# Mutating a nanobody against a Rhodobacterales DUF6314 protein

The starting nanobody (VHH) gripped its target, a DUF6314 domain-containing protein from Rhodobacterales, mainly through CDR2 and CDR3. All structures and binding outcomes here were computed, not measured.

Target: MLTLADFAGTWRLHRTIEDHLGPPGRFEGVASLRPEGDGLRYREDGVLRLGDGPAMAAHRDYLWHHAGDLIEVRFPDGRPFHAFRPEGCAPGTDHPCGLDLYRVTYDVTAWPAWGTEWVVTGPAKDYRMRSAYRRA

Starting nanobody: QVKLEESGGGLVQAGGSLRLSCAASGRTFSLYAMGWFRQTPGKERELVAAIASGVGRTHYADSVKGRFTISRDNAKSTVYLQMNSLKPEDTAVYYCAADNLYFPEYYWGPGTQVTVSS

Predicted starting complex, target first:
Amino acid sequence: MLTLADFAGTWRLHRTIEDHLGPPGRFEGVASLRPEGDGLRYREDGVLRLGDGPAMAAHRDYLWHHAGDLIEVRFPDGRPFHAFRPEGCAPGTDHPCGLDLYRVTYDVTAWPAWGTEWVVTGPAKDYRMRSAYRRA
Amino acid sequence: QVKLEESGGGLVQAGGSLRLSCAASGRTFSLYAMGWFRQTPGKERELVAAIASGVGRTHYADSVKGRFTISRDNAKSTVYLQMNSLKPEDTAVYYCAADNLYFPEYYWGPGTQVTVSS
């Protein structure tokens, strides 16, 4: 089972989005997990392209901490987002947001390559987002 | 990032109509799922209507079905809420919301007051 420290460092990130209600998407970028407080700060920067549309710069931040055997992921303001077991290929905890539901799976079976899949449903949302990470 | 600004609120008699507009600036508007929420003092915001980014799929709260229509004009980066047959219970601050491009939070506008008098 991996620990929080195993994720630290810089990762090349490739993401695809299968949106059933909009154009497909691709994201290419870099993610870093760097010590901050008693956890890691997750930061990704890159370029999102939806359909044949223009390239768009995008970034996101999260906070990662140990919660027993789990890794807890929080938004930058500390609000809970989800948690996962850094072992095998398994679902993390669901994240409801209004009437939308965000479901995640983490796959660390090919470590140090790893990935996530988000399945998102709601009144006006229906998409699947896959992210692949490789050491930079 | 996207910034949202609502307009079109005001005072109207019961049975009347208003059209709310939400102008978006920043990123490509056509890529956002959009919604209208409303809030009365002391209560949580409730979803009124939502519209998907691409295929025009819409959703309405039961309390407004048949009376309210959400639409979007991607060329003008604007989402609308047409409110017909207004009732005093529709009185609220109405907020425009945009999905944060596959990030699980919304961008919010500052809100516009709608007051329906009997």
């Amino acid at each position: 089972m991996l620990t929080l420290a195993d994720f630290a460092g810089t990762w090349r990130l490739h993401r695809t989005i299968e949106d059933h209600l909009g154009p497909p998407g691709r994201f290419e970028g870099v993610a870093s997990l760097r010590p901050e407080g008693d956890g890691l700060r997750y930061r990704e920067d890159g370029v999102l392209r939806l359909g044949d549309g223009p390239a768009m710069a995008a970034h996101r931040d999260y906070l990662w901490h140990h919660a027993g055997d789990l890794i807890e992921v929080r938004f930058p303001d500390g609000r809970p987002f989800h948690a996962f077991r850094p072992e095998g290929c398994a679902p993390g905890t669901d994240h409801p947001c209004g009437l939308d539901l965000y479901r995640v799976t983490y796959d660390v079976t090919a470590w140090p390559a790893w990935g996530t899949e988000w399945v998102v449903t709601g009144p006006a949302k229906d998409y699947r987002m896959r992210s692949a990470y490789r050491r930079a | 990032q996207v910034k949202l600004e609502e307009s079109g609120g005001g005072l109207v008699q019961a049975g009347g109509s208003l059209r709310l507009s939400c102008a978006a600036s920043g990123r490509t508007f056509s890529l956002y799922a959009m919604g209208w929420f409303r809030q009365t003092p002391g209560k949580e915001r409730e979803l009124v209507a939502a519209i998907a980014s691409g295929v025009g799929r819409t959703h309405y709260a039961d309390s407004v079905k048949g009376r309210f229509t959400i639409s979007r004009d991607n060329a003008k980066s604007t989402v609308y809420l047409q409110m017909n047959s207004l009732k005093p219970e529709d009185t609220a601050v109405y907020y425009c919301a945009a999905d944060n491009l596959y990030f699980p939070e919304y961008y919010w506008g500052p809100g516009t007051q709608v007051t329906v008098s009997s």

Numbering is sequential along each chain, without an antibody scheme. CDR2 lay against target loop residues L21, P123 and A124, while L31 in CDR1 touched target P23, L50 and M56. In CDR3, D99 formed a salt bridge with target K125, F103 and P104 met a largely aromatic surface, and Y106 hydrogen-bonded to target D100. Every mutation below was made in the nanobody, on the running best.

## D99T

D99T was predicted to bind better and became the running best. Threonine replaced the salt bridge to target K125 with a hydrogen bond, still packing against the lysine. The pose shifted: nanobody N100 gained a backbone hydrogen bond to K125, while CDR2 lost those to target L21 and P123. The benefit may have come from that repositioning.

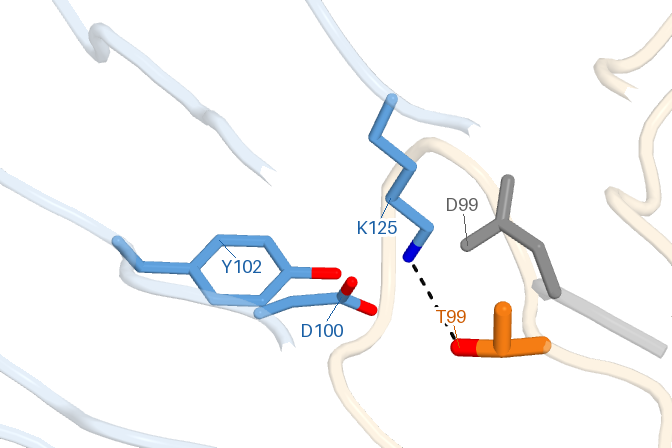
D99T beside target D100, Y102 and K125, with the old side chain gray, the new one orange and target residues blue, as in all close-ups. The close-ups each come from a single predicted structure, whose polar contacts are dashed; a bond that most other predictions lack is treated as absent in the text.

## L31M

Predicted binding was about the same with L31M, so leucine stayed. Methionine kept contact with target L48 and M56 but lost L50, suggesting that this greasy patch tolerated either hydrophobic shape.

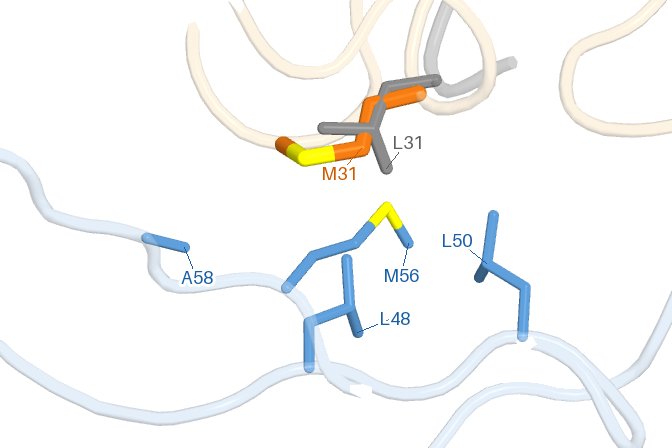
L31M with target L48, L50, M56 and A58.

## L101N and P104G

Together, L101N and P104G were predicted to bind worse and were dropped. Asparagine kept the backbone hydrogen bond to target Y127, but its packing moved to K125. Proline had nestled among target F75, F81, H95, C97 and Y102, a pocket that glycine only grazed. Emptying it probably hurt, though either mutation could have contributed.

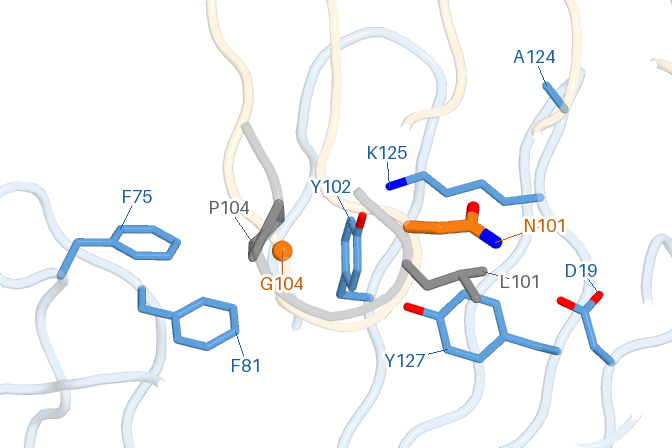
P104G and L101N with target D19, F75, F81, Y102, K125 and Y127.

## A33V

A33V left predicted binding essentially unchanged and was not kept. Valine rested against target A124 and K125, which alanine had hardly reached, but this added CDR1 contact brought no evident benefit.

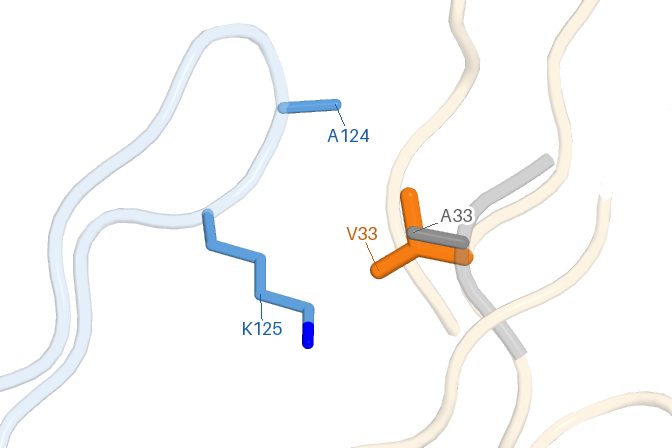
A33V next to target A124 and K125.

## G54F and Y102H

The variant combining G54F and Y102H was predicted to bind better, and both were carried forward. In CDR2, phenylalanine covered target G22, P23 and L50, where glycine had only brushed P23. In CDR3, histidine exchanged tyrosine's packing on target L48 and R60 for I17 and Y127, adding hydrogen bonds to D19 and Y127.

Nanobody L31 lost its hydrophobic contacts. New nonpolar burial or the hydrogen bonds could have outweighed that, but neither mutation was tested alone.

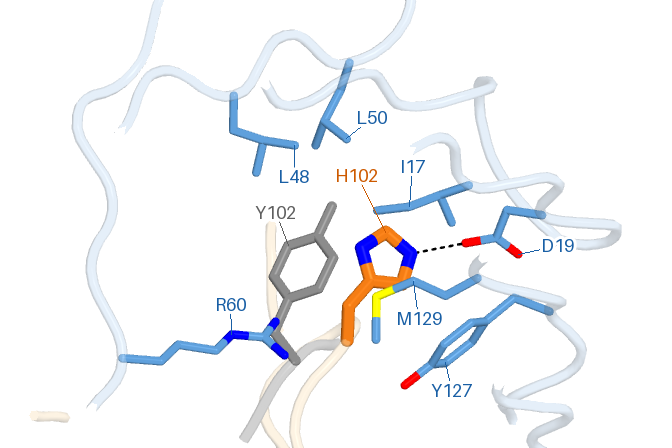
Y102H among target I17, D19, L48, L50, R60, Y127 and M129.

## P104T

With P104T, the nanobody was predicted to bind far worse, and proline stayed. No reliable pose emerged, so the new contacts were unknown. Proline's ring had fitted the aromatic pocket around target F81 and probably braced CDR3, jobs for which a polar, less constrained threonine seems poorly suited.

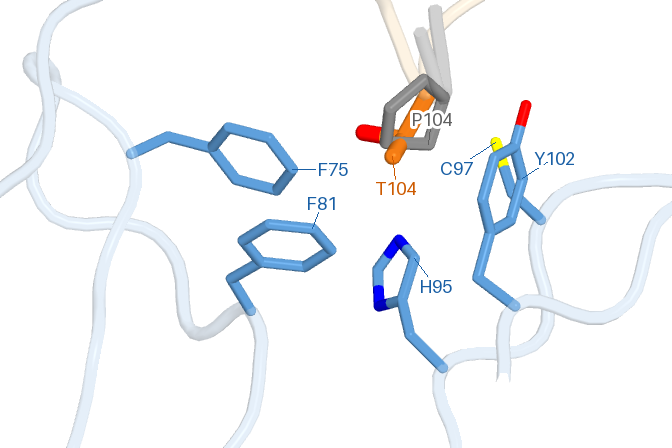
P104T with target F75, F81, H95, C97 and Y102.

## T99I and N100T

Pairing T99I with N100T gave a variant predicted to bind worse, which was discarded. Isoleucine still touched target K125 but lacked threonine's hydroxyl to hydrogen-bond with it. Position 100 kept its backbone bond to K125, making the missing hydroxyl a plausible, unproven cause.

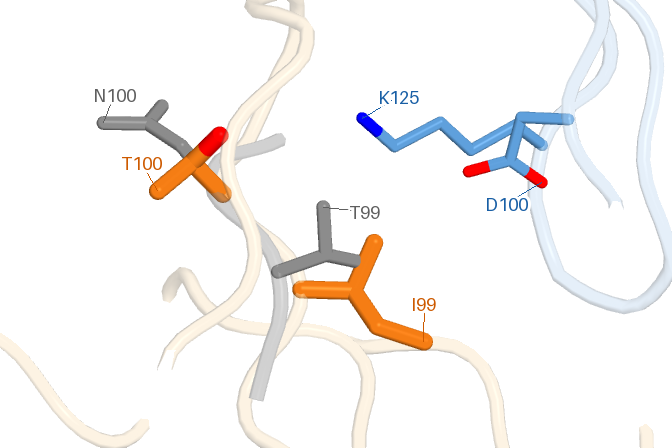
T99I and N100T near target D100 and K125.

## H59Y and N100Q

H59Y plus N100Q was predicted to bind worse, so neither was retained. Tyrosine lay on target P123 as histidine had, and glutamine preserved the backbone bond to K125. Elsewhere, nanobody H102 lost its bond to target Y127, and F103 left target Y62 and F75. The mutated residues' own contacts did not explain this.

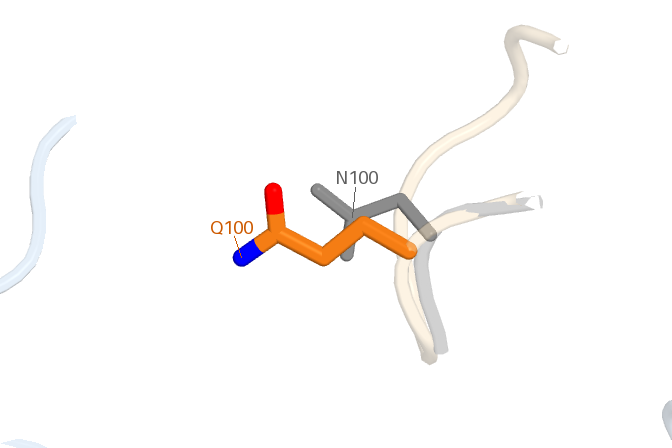
N100Q, with no target residue close enough to draw.

## T99Q and P104Y

Introducing T99Q and P104Y produced a variant predicted to bind far worse, and it was set aside. It had no trustworthy pose. Tyrosine may have been too bulky for proline's pocket, or glutamine too long to reproduce threonine's bond to target K125.

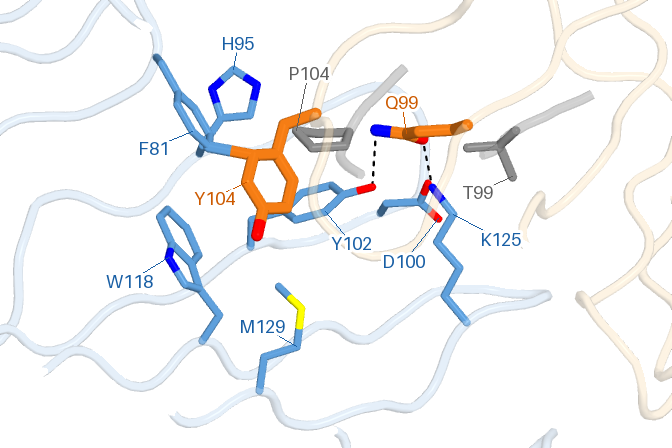
P104Y and T99Q with target F81, H95, D100, Y102, W118 and K125.

## F54M and H59V

The CDR2 pair F54M and H59V was predicted to bind much worse and went no further. Methionine held target P23 and L50 but lost G22, and the shorter valine scarcely reached P123. Nanobody H102 also lost its bonds to target D19 and Y127. Flat rings may have seated CDR2 better on these proline-containing loops.

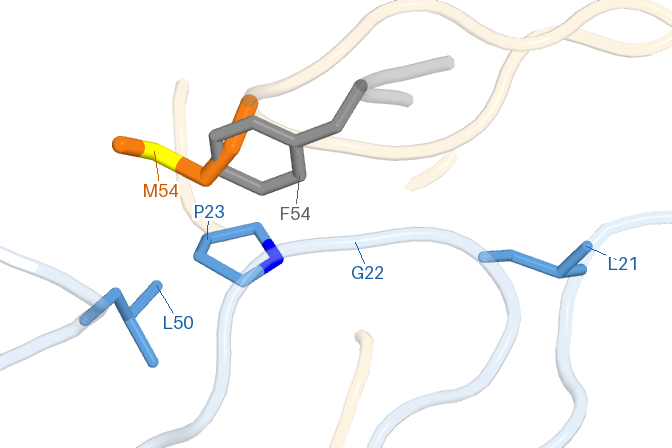
F54M beside target L21, G22, P23 and L50.

## Y106H

Y106H alone was predicted to bind far worse, so tyrosine remained. It had lain along target C97, G98 and D100 and hydrogen-bonded to D100, whereas histidine touched only C97. Nanobody F103 also lost target Y62 and F75. Tyrosine's longer ring and hydroxyl probably helped anchor this end of CDR3.

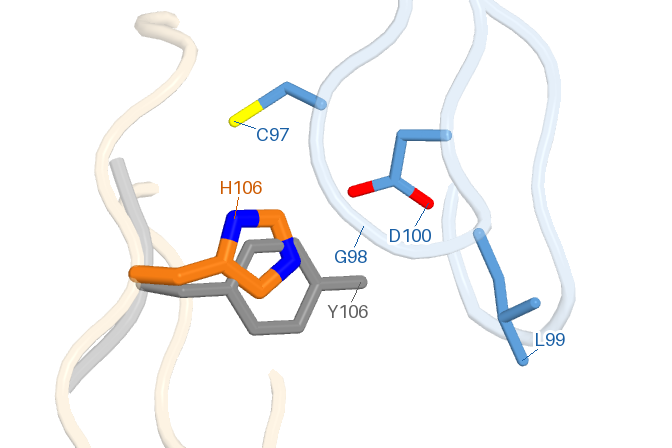
Y106H against target C97, G98, L99 and D100.

## L101V and F103Y

A variant carrying L101V and F103Y was predicted to bind worse and was not adopted. Valine gained a backbone bond to target Y127, where leucine had made only glancing contact. Tyrosine kept phenylalanine's packing on target R60, Y62 and F75 but lost the backbone bonds to target Y102 and K125, perhaps the more valuable interactions.

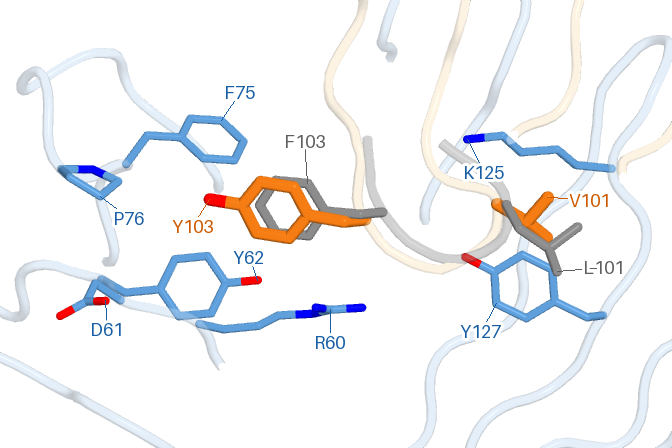
F103Y and L101V with target R60, Y62, F75, K125 and Y127.

## R57N and Y106R

With R57N and Y106R, the design was predicted to bind far worse, leaving the running best unchanged. Asparagine touched target L21 as arginine had. R106 formed a salt bridge with target D100 but gave up tyrosine's packing, and nanobody F103 again lost target Y62 and F75. Charge pairing apparently could not compensate, although R57N may have shared the blame.

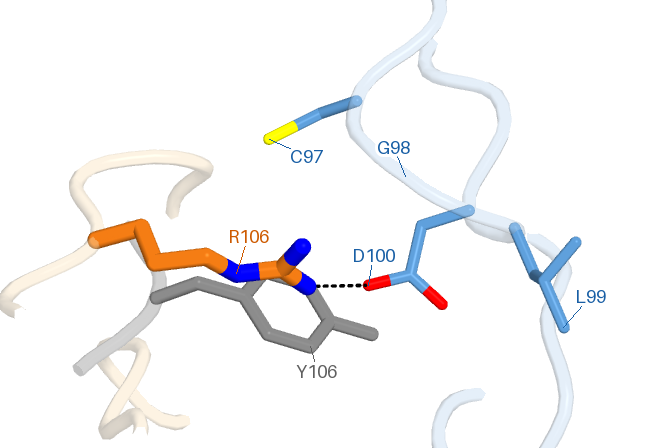
Y106R near target C97, G98, L99 and D100.

## A52Q and F103R

A52Q combined with F103R was predicted to bind much worse, and both were dropped. Glutamine preserved alanine's contact with target L21. Arginine kept the backbone bonds at 103 and added a hydrogen bond to the backbone of target H59, but lost target Y62 and F75. Giving up aromatic packing and placing a positive charge against target R60 were plausible costs.

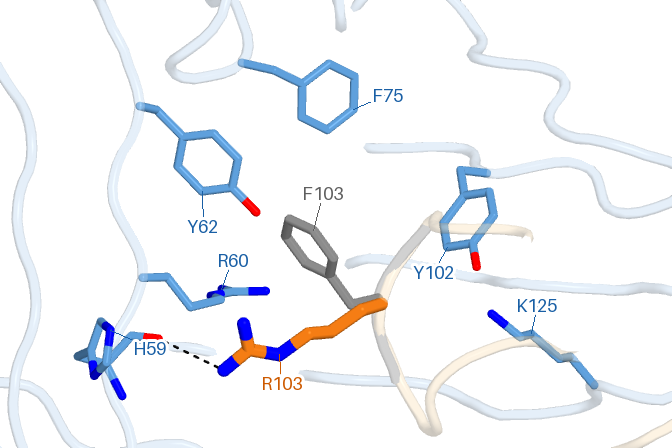
F103R with target H59, R60, Y62, F75, Y102 and K125.

## A33P and F103W

A33P and F103W together were predicted to bind better, making this the running best. Proline pressed against target K125, where alanine had only skimmed A124. Tryptophan left target Y62 and F75 for R15, W118 and M129, retaining R60 and the backbone bonds. Its broad ring may have suited the arginines and nonpolar side chains there, though the gain belonged to the pair.

Nanobody H102 also picked up target L48 and M129 while losing its bond to D19.

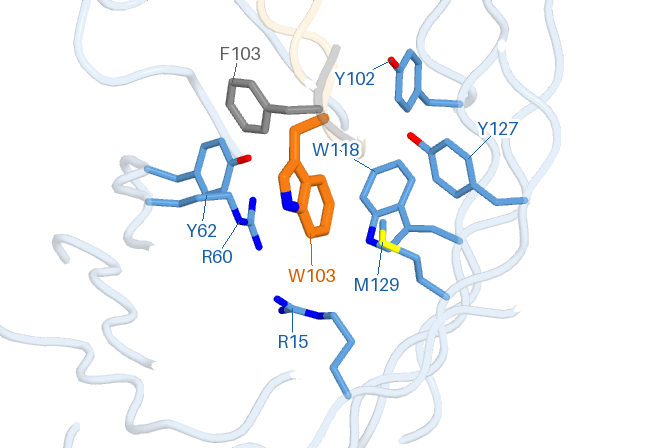
F103W among target R15, R60, Y62, Y102, W118, Y127 and M129.

## P33N

P33N was predicted to bind far worse, and proline was retained. Asparagine traded packing on target K125 for contact with A124, including a hydrogen bond to its backbone. Nanobody A52, F54 and H102 lost contacts too. Since alanine, valine and proline had all been tolerated, this site probably preferred a compact nonpolar residue.

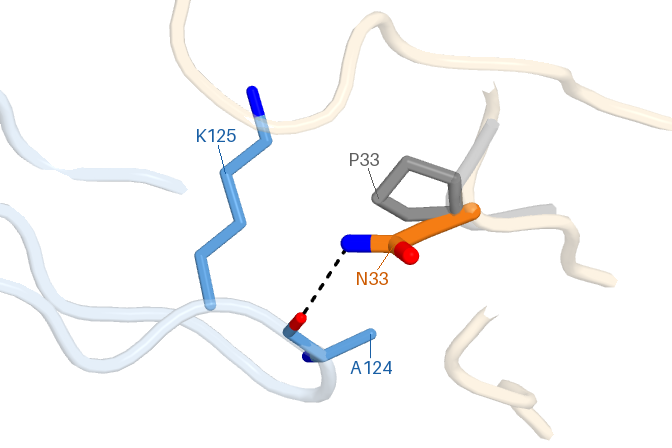
P33N beside target A124 and K125.

## What this target wants from a binder

The best design overall carried A33P, G54F, D99T, Y102H and F103W. It was predicted to bind far better than the start, with moderate confidence in the modelled interface.

Final nanobody: QVKLEESGGGLVQAGGSLRLSCAASGRTFSLYPMGWFRQTPGKERELVAAIASFVGRTHYADSVKGRFTISRDNAKSTVYLQMNSLKPEDTAVYYCAATNLHWPEYYWGPGTQVTVSS

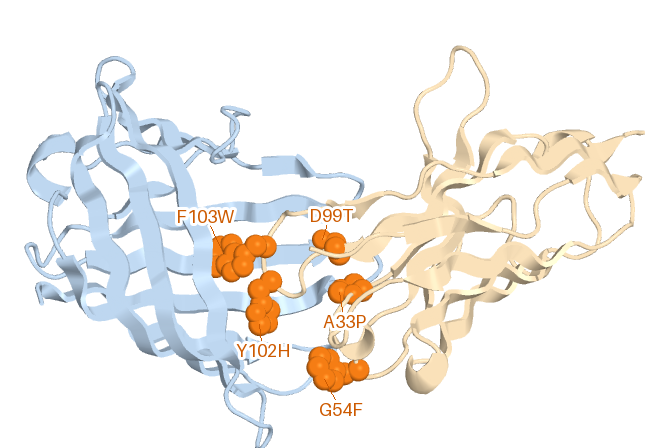
The final complex, with the target pale blue, the nanobody pale orange and side chains that differ from the start as orange spheres.

The predictions favored an interface centered on CDR3: proline at 104 in the target's aromatic pocket, tyrosine at 106 against target C97 and D100, and small, polar threonine at 99 bonding to target K125. They also favored a compact nonpolar residue at 33. Support for phenylalanine at 54 over target P23 and L50, histidine at 102 against target Y127, and tryptophan at 103 by target R60 and W118 came from paired mutations, leaving their individual value uncertain.

The predictions argued against replacing P104 or Y106, putting asparagine at 33, or, less certainly, disturbing the CDR3 backbone bonds to target K125 and Y127. New hydrogen bonds or salt bridges did not rescue variants that gave up ring packing.